Student: The only tryptophan in this Methanobrevibacter flavodoxin sits in a loop at the site, beside a helix rich in hydrophobic side chains. Facing it is an 86-residue minibinder.

The target: MKILIAYYSRTNVTANVINKISKEIDCDIEIIKDKKNRNGTLNYLKSGIDAVRGKETEIETPSKNPSDYDLTIIGTPVWASTMATPVLTYLNHKKEKIKKLSIIITTGSSGIEKTINEIEKLVGTTSVESLTLKRNDLGNIAEYNNKISTFISKIKSLGNESK

The starting design: QSKKKDKDSDDDEEAFEALLEWFEDAIEDAALDSGNSGGGSKQEALAKLLSEFLQDLDDDDEDDDGDDEEAELIIELLMFLIRRFL

Folding the sequences together gives this model.
Amino acid sequence: MKILIAYYSRTNVTANVINKISKEIDCDIEIIKDKKNRNGTLNYLKSGIDAVRGKETEIETPSKNPSDYDLTIIGTPVWASTMATPVLTYLNHKKEKIKKLSIIITTGSSGIEKTINEIEKLVGTTSVESLTLKRNDLGNIAEYNNKISTFISKIKSLGNESK
Amino acid sequence: QSKKKDKDSDDDEEAFEALLEWFEDAIEDAALDSGNSGGGSKQEALAKLLSEFLQDLDDDDEDDDGDDEEAELIIELLMFLIRRFL
């Protein structure tokens, strides 16, 4: 099974989760790179407004095509109860090329279920597996690690079923 | 039949609540960066953010991308938070 992980991370929280997973499964990585400067508190606030409004951004042209993969895993932080704007932009251009969908969500507090539902609706398919990590999970490292390990095991099981 | 509740109005409230939480998180983070006093730090962070926002409004940038709606929303959210922290 060929796996692509396409993700956006503003502050390395999502990137750290993806890096941990990529050490355990054979996959290709697409880092979704936003061209818009989002530094500073005011730009951070405007980013939430962009996300709520469903406004696209400019991203660097992706180098990998989801149609070459059996599974595409989308990684995003939650911005104001929805996906990060660079992920929305990526998906608007790649959604028809995704064969199977899996989702990795990182959040400070809430918005997980709404974000998953919006990604699934946008892509037009239900995710086969999802991983969700909250800020509070860092206070319980055993549960944090168990969630990641369980997700990895489920992804590996999908590869076995294809045989 | 209390009909005629505007469904868009309910969605707007949900969006406003999500943005309010987003703004609160940003203020809390900014307050932690400048020190870690609770109320006073948040008031300083709010004052700094308001100043930054007013400066942004004065810029003649080429992006008139719906700034009126964005600016109105930022003002509404900031004023809500100012009442909460004062």
């Amino acid at each position: 099974m060929k796996i692509l992980i396409a993700y956006y991370s503003r502050t390395n929280v999502t990137a750290n989760v993806i890096n941990k997973i990529s050490k355990e499964i054979d996959c290709d990585i697409e880092i979704i790179k936003d061209k818009k400067n989002r530094n500073g508190t005011l730009n951070y606030l405007k980013s939430g407004i962009d996300a709520v409004r469903g406004k696209e951004t400019e991203i660097e042209t992706p180098s990998k095509n989801p149609s070459d993969y059996d599974l595409t895993i989308i990684g995003t932080p939650v911005w104001a109860s929805t996906m990060a704007t660079p992920v929305l932009t990526y998906l608007n251009h790649k959604k028809e090329k995704i064969k199977k969908l899996s989702i990795i969500i990182t959040t400070g507090s809430s918005g997980i279920e709404k974000t998953i539902n919006e990604i699934e609706k946008l892509v037009g398919t239900t995710s086969v597996e999802s991983l969700t990590l909250k800020r509070n999970d860092l206070g319980n490292i055993a549960e944090y690690n168990n969630k990641i390990s369980t997700f990895i095991s489920k992804i590996k099981s999908l590869g076995n079923e294809s045989k | 039949q209390s009909k005629k509740k505007d469904k868009d109005s309910d969605d707007d409230e949900e969006a406003f609540e999500a943005l309010l939480e987003w703004f609160e998180d940003a203020i809390e983070d900014a307050a932690l960066d400048s020190g870690n006093s609770g109320g006073g730090s948040k008031q300083e962070a709010l004052a700094k953010l308001l100043s930054e926002f007013l400066q942004d409004l004065d810029d003649d940038d080429e992006d008139d991308d719906g700034d009126d709606e964005e600016a109105e929303l930022i003002i509404e959210l900031l004023m809500f938070l100012i009442r909460r922290f004062l």

How should I read the results?

Tutor: Every structure and every effect on binding here comes from computation, not from measurement. Each variant is built on and compared with the template, meaning the best design so far.

Student: Could E21T, A26S and G66L together cost the binder some of its grip on the target?

Tutor: Yes, the predicted grip loosens. In binder helix 1, Glu21 hydrogen-bonds to target Ser109 and Ser110, and the shorter threonine does not. Binder Ala26 rests against target Tyr44 and Leu45, while serine keeps only Leu45. The new loop leucine does reach target Lys46. Lost contacts on helix 1 probably outweigh that addition, though no single replacement can be blamed.

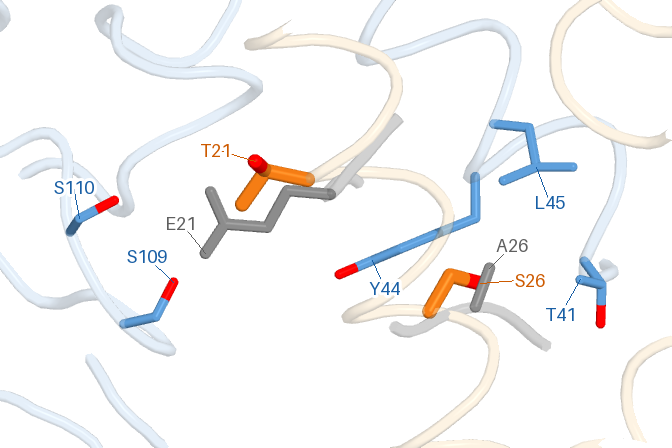
A26S and E21T near target Tyr44, Leu45, Ser109 and Ser110, with old side chains gray, new ones orange and target residues blue. Only one of the repeated predictions is pictured each time, with dashes for its possible hydrogen bonds; the text follows the consensus of the predictions, so the two can differ.

Student: Is it correct to say that the L19Y variant outperforms the template?

Tutor: No, it is predicted to underperform by a wide margin. Leu19, in binder helix 1, lies against target Gly48, Ile49 and Val52. Tyrosine keeps these contacts and adds a hydrogen bond to the target's Leu45 backbone. However, binder Trp22 loses its hydrogen bond to the backbone of target Tyr44, and binder Ala18 leaves target Ala80. The bulky ring may unseat the helix, despite new polar contacts farther along it.

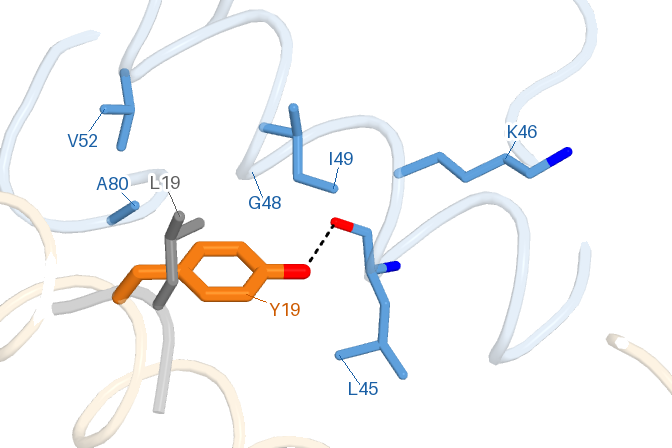
L19Y beside target Leu45, Gly48, Ile49 and Val52.

Student: Do A15L, E70I and L73W make this binder stickier?

Tutor: No, much less sticky, by prediction. Leu15 in binder helix 1 gains firmer contact with target Val52. In binder helix 3, Trp73 keeps target Ile49 and adds Arg53, while Ile70 keeps target Ile49 but loses Lys46. Removing the glutamate also takes a negative charge away from target Asp50. Most of this looks favorable, so the contacts do not explain the large drop.

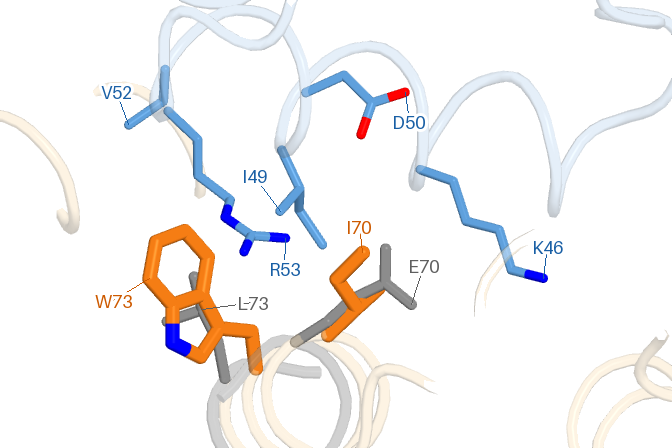
E70I and L73W facing target Lys46, Ile49, Asp50 and Arg53.

Student: Would you label the F53T variant a gain, a loss or neutral?

Tutor: Neutral for predicted binding, so the starting design remains the template. Phe53 in binder helix 2 leans on target Leu42, which threonine only grazes. Elsewhere some packing disappears, and binder Asp29 gains a salt bridge to target Arg135. Either the ring contributes little or these shifts cancel.

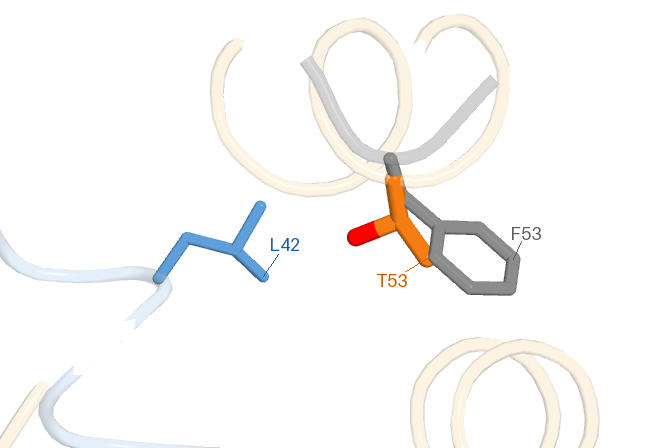
F53T next to target Leu42.

Student: If A26V, E28Q and D56E were the only differences from the template, would binding remain the same?

Tutor: No, it is expected to increase, and this variant becomes the template. Binder Val26 meets target Tyr44 and Leu45 as alanine does, but offers more hydrophobic surface. Glu56 in binder helix 2 preserves the contact with target Leu42 and the salt bridge to Lys46. Binder position 28 has no lasting contact either way. Meanwhile, binder Trp22 adds a hydrogen bond to the target's Leu45 backbone, binder Asp25 bonds to target Ser109, and binder Asp29 pairs with target Arg135. Helix 1 may sit better, but the credit belongs to the set.

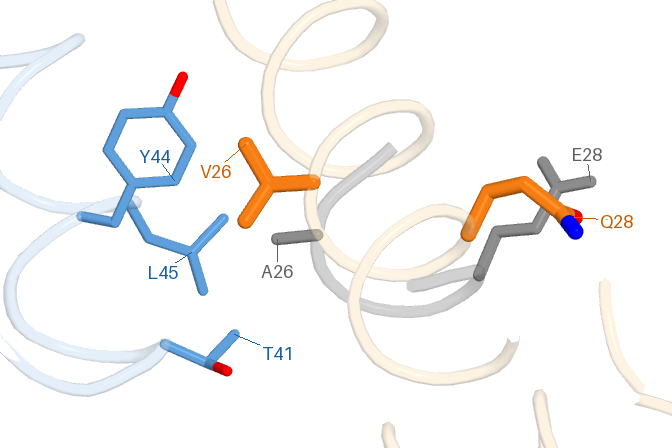
A26V and E28Q, shown with target Thr41, Tyr44 and Leu45.

Student: Could L77M cost the binder some grip?

Tutor: No, the modelled grip stays about as before. Neither leucine nor methionine at this position in binder helix 3 makes sustained contact with the target, which probably explains the indifference. Leucine stays.

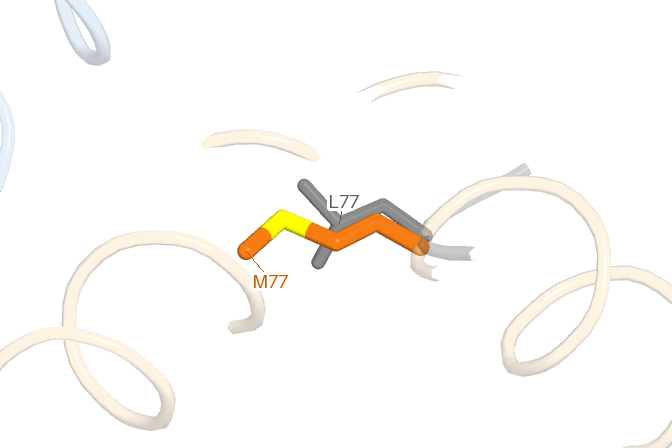
L77M, with no target residue close enough to be drawn.

Student: Is it correct that the variant with W22M, E56F and E70W outperforms the template?

Tutor: No, its computed binding is far weaker. Binder Trp22 lies against both the target helix and the loop carrying Trp79 and Ala80. Methionine keeps much of that packing, but lacks the ring NH and loses the hydrogen bonds to the target backbone. Binder Phe56 cannot form the salt bridge with target Lys46, while binder Trp70 still touches target Lys46 and Ile49. The missing polar bonds are plausible causes, though their effects are entangled here.

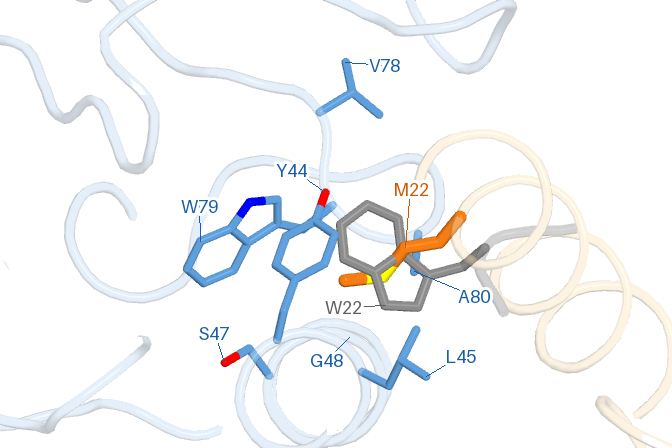
W22M among target Tyr44, Leu45, Gly48, Trp79 and Ala80.

Student: Does D29N make the binder stickier?

Tutor: No, it is predicted to be about equally sticky. Asp29 in binder helix 1 forms a salt bridge with target Arg135, which the uncharged asparagine hardly contacts. That bridge seems to be worth little, as is common when water competes for both charges.

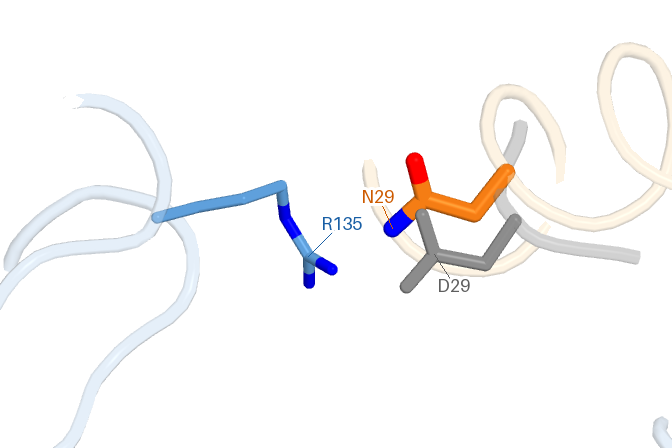
D29N beside target Arg135.

Student: Gain, loss or neutral: how would you label D11L with F23A and L49F?

Tutor: Neutral in the prediction, so the template is unchanged. In binder helix 1, Leu11 picks up target Val52 and Arg53, while Ala23 gives up most of the phenylalanine's contact with target Leu45 and Ile49. Binder Leu77 now meets both of those. In binder helix 2, Phe49 touches target Thr41, Leu42 and Leu45, just as leucine does. A neutral total could reflect small effects or opposing ones.

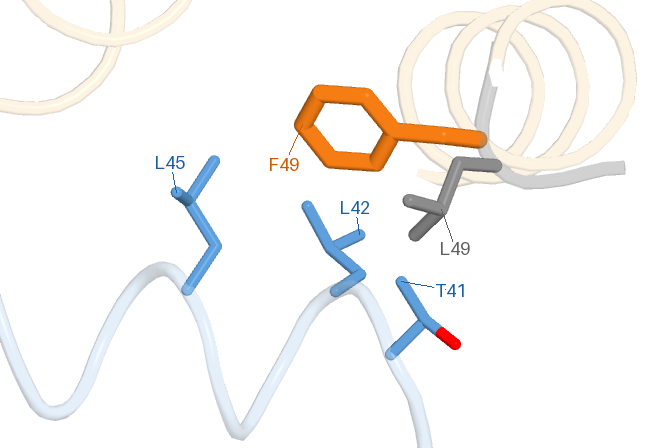
L49F against target Thr41, Leu42 and Leu45.

Student: If L49A were the only difference, would binding remain the same?

Tutor: Yes, computed binding stays roughly level. Alanine at binder position 49 only brushes target Thr41, Leu42 and Leu45, where leucine makes full contact. That packing appears dispensable, but removing it brings no advantage, and leucine is kept.

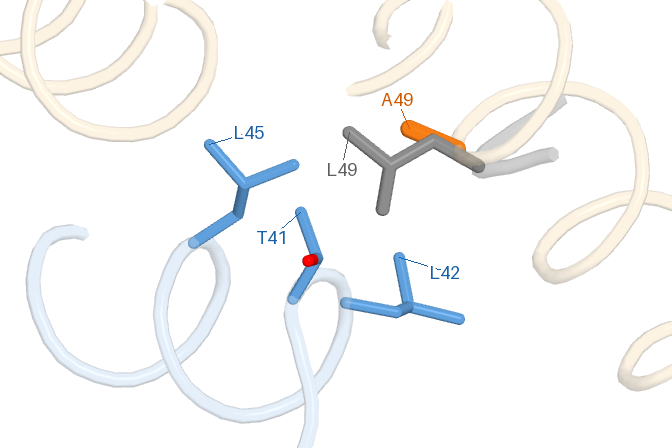
L49A near target Thr41, Leu42 and Leu45.

Student: Could W22M alone cost the binder some of its grip?

Tutor: Yes, the predicted grip loosens. Methionine still reaches target Tyr44, Gly48 and Ala80, but loses Leu45, Trp79 and the backbone hydrogen bonds. This suggests that the site suits tryptophan's combination of a broad ring and a hydrogen-bond donor. The drop is smaller than with E56F and E70W included, so those probably add harm of their own.

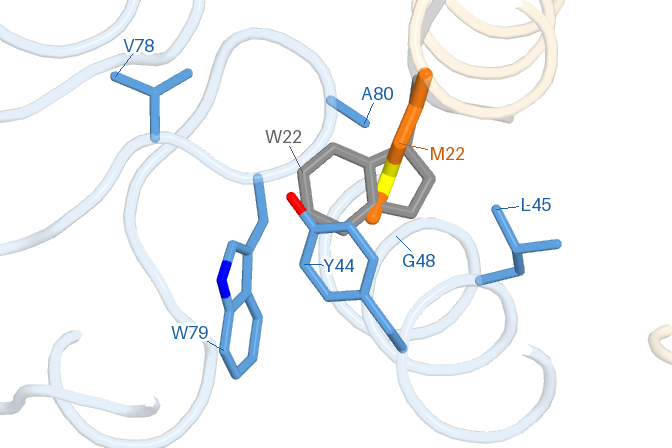
W22M with target Tyr44, Leu45, Gly48, Val78, Trp79 and Ala80.

Student: Is it correct to say that combining V26Y, E56I and E69K outperforms the template?

Tutor: No, it falls far short in predicted binding. Binder Tyr26 hydrogen-bonds to target Thr41 but leaves Leu45, and binder Trp22 also loses its hold on that leucine. Binder Ile56 forfeits the salt bridge to target Lys46. In binder helix 3, lysine at position 69 loses the glutamate's faint contact with target Arg53. An oversized ring and poorer charge matching could both contribute.

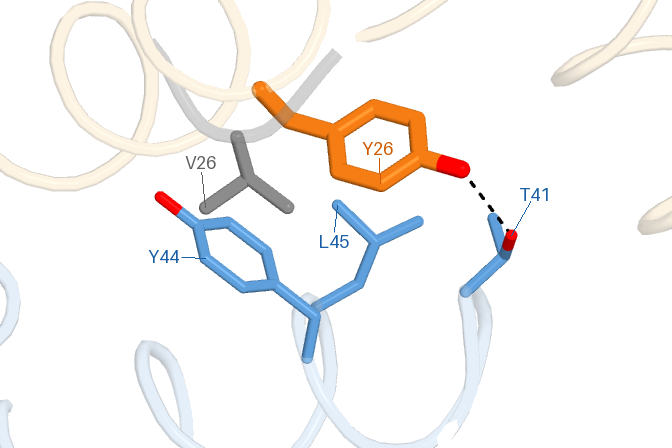
V26Y beside target Thr41, Tyr44 and Leu45.

Student: Does E56Q make it stickier?

Tutor: No, about equally sticky as modelled. Glutamine still rests on target Leu42 and exchanges the salt bridge to target Lys46 for a hydrogen bond. A polar partner for that lysine therefore seems sufficient, even without a charge. The template keeps Glu56.

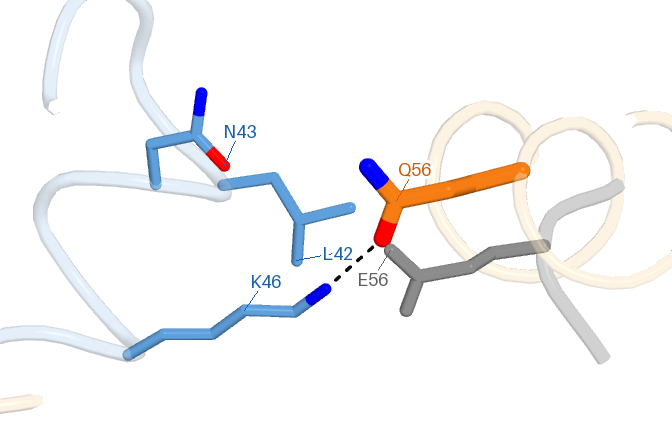
E56Q near target Leu42, Asn43 and Lys46.

Student: Which label fits G66N: gain, loss or neutral?

Tutor: Neutral, according to the prediction. Gly66 sits in a binder loop without a stable target contact, and asparagine only skims target Lys55, probably too lightly to matter.

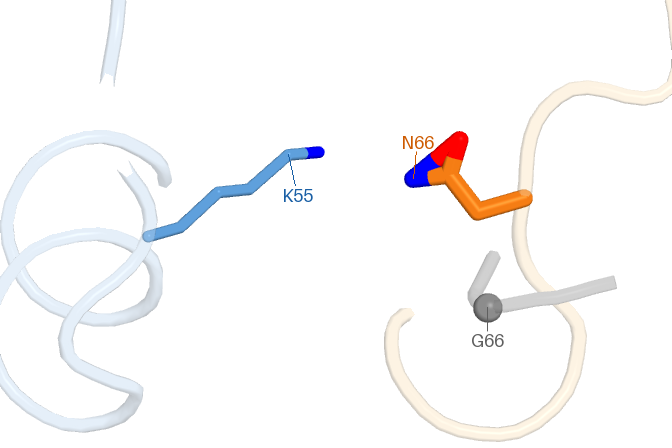
G66N near target Lys55, with the old binder laid onto the new pose.

Student: If F23A were the only difference from the template, would binding remain the same?

Tutor: No, it is predicted to increase, and F23A joins the template. Binder Phe23 presses on target Leu45 and Ile49, whereas alanine scarcely reaches Leu45. With the ring gone, binder Leu77 meets target Leu45, and binder Glu52 settles against target Leu42 and hydrogen-bonds to its backbone. Some other contacts lapse, including that of binder Asp25 with target Ser109. The smaller side chain may let helices 2 and 3 fit the target better.

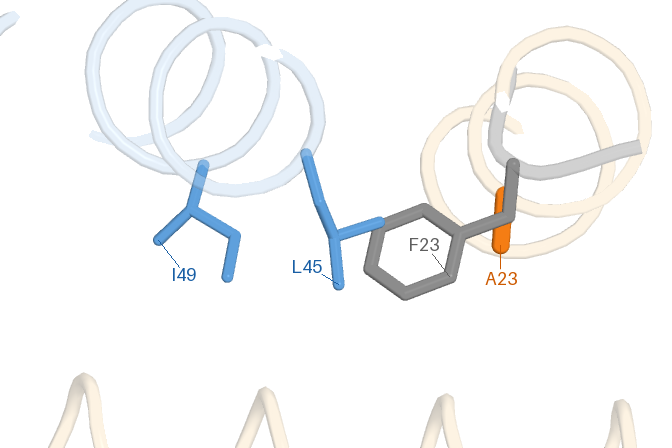
F23A facing target Leu45 and Ile49.

Student: Could L49F cost this template some grip?

Tutor: Yes, the computed grip loosens. Phenylalanine keeps the leucine's contacts with target Thr41 and Leu42 and even adds Leu45, so the contacts alone do not account for it. Since alanine is tolerated here on the previous template, excess bulk is a reasonable guess. Such a penalty might also mask the benefit of F23A in the variant that combines both with D11L.

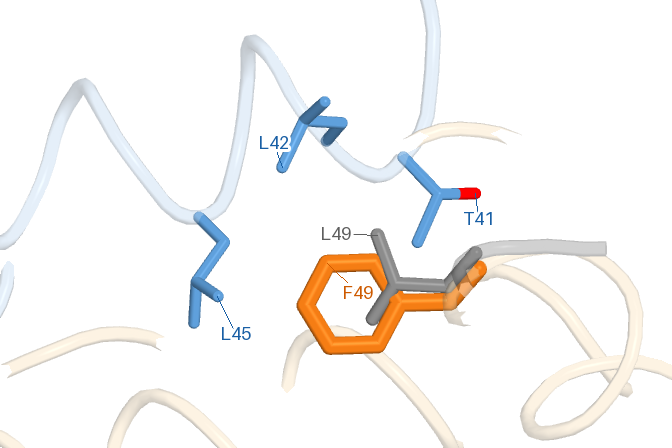
L49F alongside target Thr41, Leu42 and Leu45.

Student: Is it correct that the I74V variant outperforms the template?

Tutor: No, predicted performance is on par, and isoleucine stays. Either side chain, in binder helix 3, lies against target Lys46, so the extra carbon seems unimportant. Hydrogen bonds appear from binder Asp25 to target Ser109 and from binder Glu52 to the target's Thr41 backbone, without evident benefit.

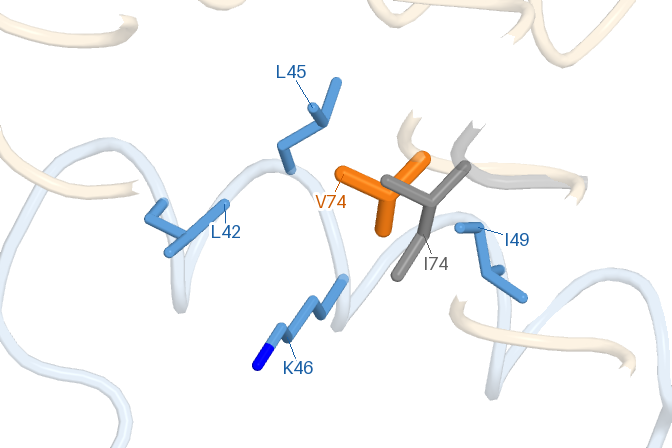
I74V among target Leu42, Leu45, Lys46 and Ile49.

Student: Which design comes out best overall?

Tutor: The one carrying F23A, A26V, E28Q and D56E. It is predicted to bind far better than the starting design, and its interface is modelled with confidence.

Its sequence: QSKKKDKDSDDDEEAFEALLEWAEDVIQDAALDSGNSGGGSKQEALAKLLSEFLQELDDDDEDDDGDDEEAELIIELLMFLIRRFL

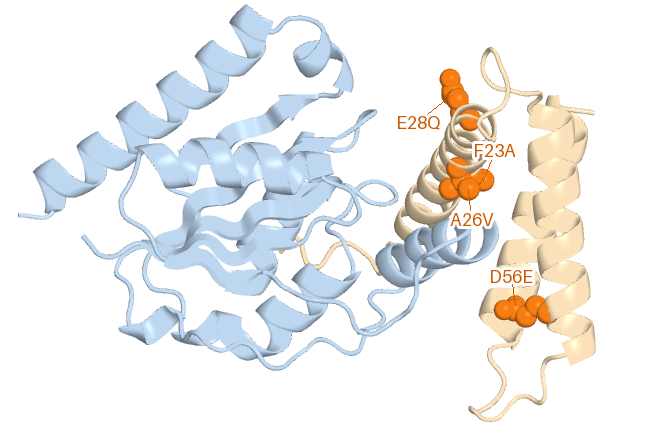
The whole final complex, with the target pale blue, the binder pale orange and side chains that differ from the start as orange spheres.

Student: So what does this target want from a binder?

Tutor: The predictions favor a closely fitted hydrophobic face on binder helix 1. Its center is Trp22, which spans the target helix and the Trp79 loop and hydrogen-bonds to the backbone of target Tyr44 and Leu45. Around it they favor modest side chains: leucine at 19 against target Ile49 and Val52, alanine at 23, and valine at 26, although valine's benefit is never isolated.

At the edges, the favored binder offers polar partners: Glu52 for the backbone of target Leu42, glutamate or glutamine at 56 for target Lys46, and Asp67 and Glu69 for the basic patch around target Arg53. The charge at binder position 29 and the large side chains at 49 and 53 appear less important.

The predictions argue against trading Trp22 for methionine, or putting tyrosine at binder position 19 or phenylalanine at 49. Combinations that make position 56 or 70 hydrophobic also fare poorly. On this surface, added bulk and extra contacts often accompany weaker predicted binding, and a smaller side chain can improve it.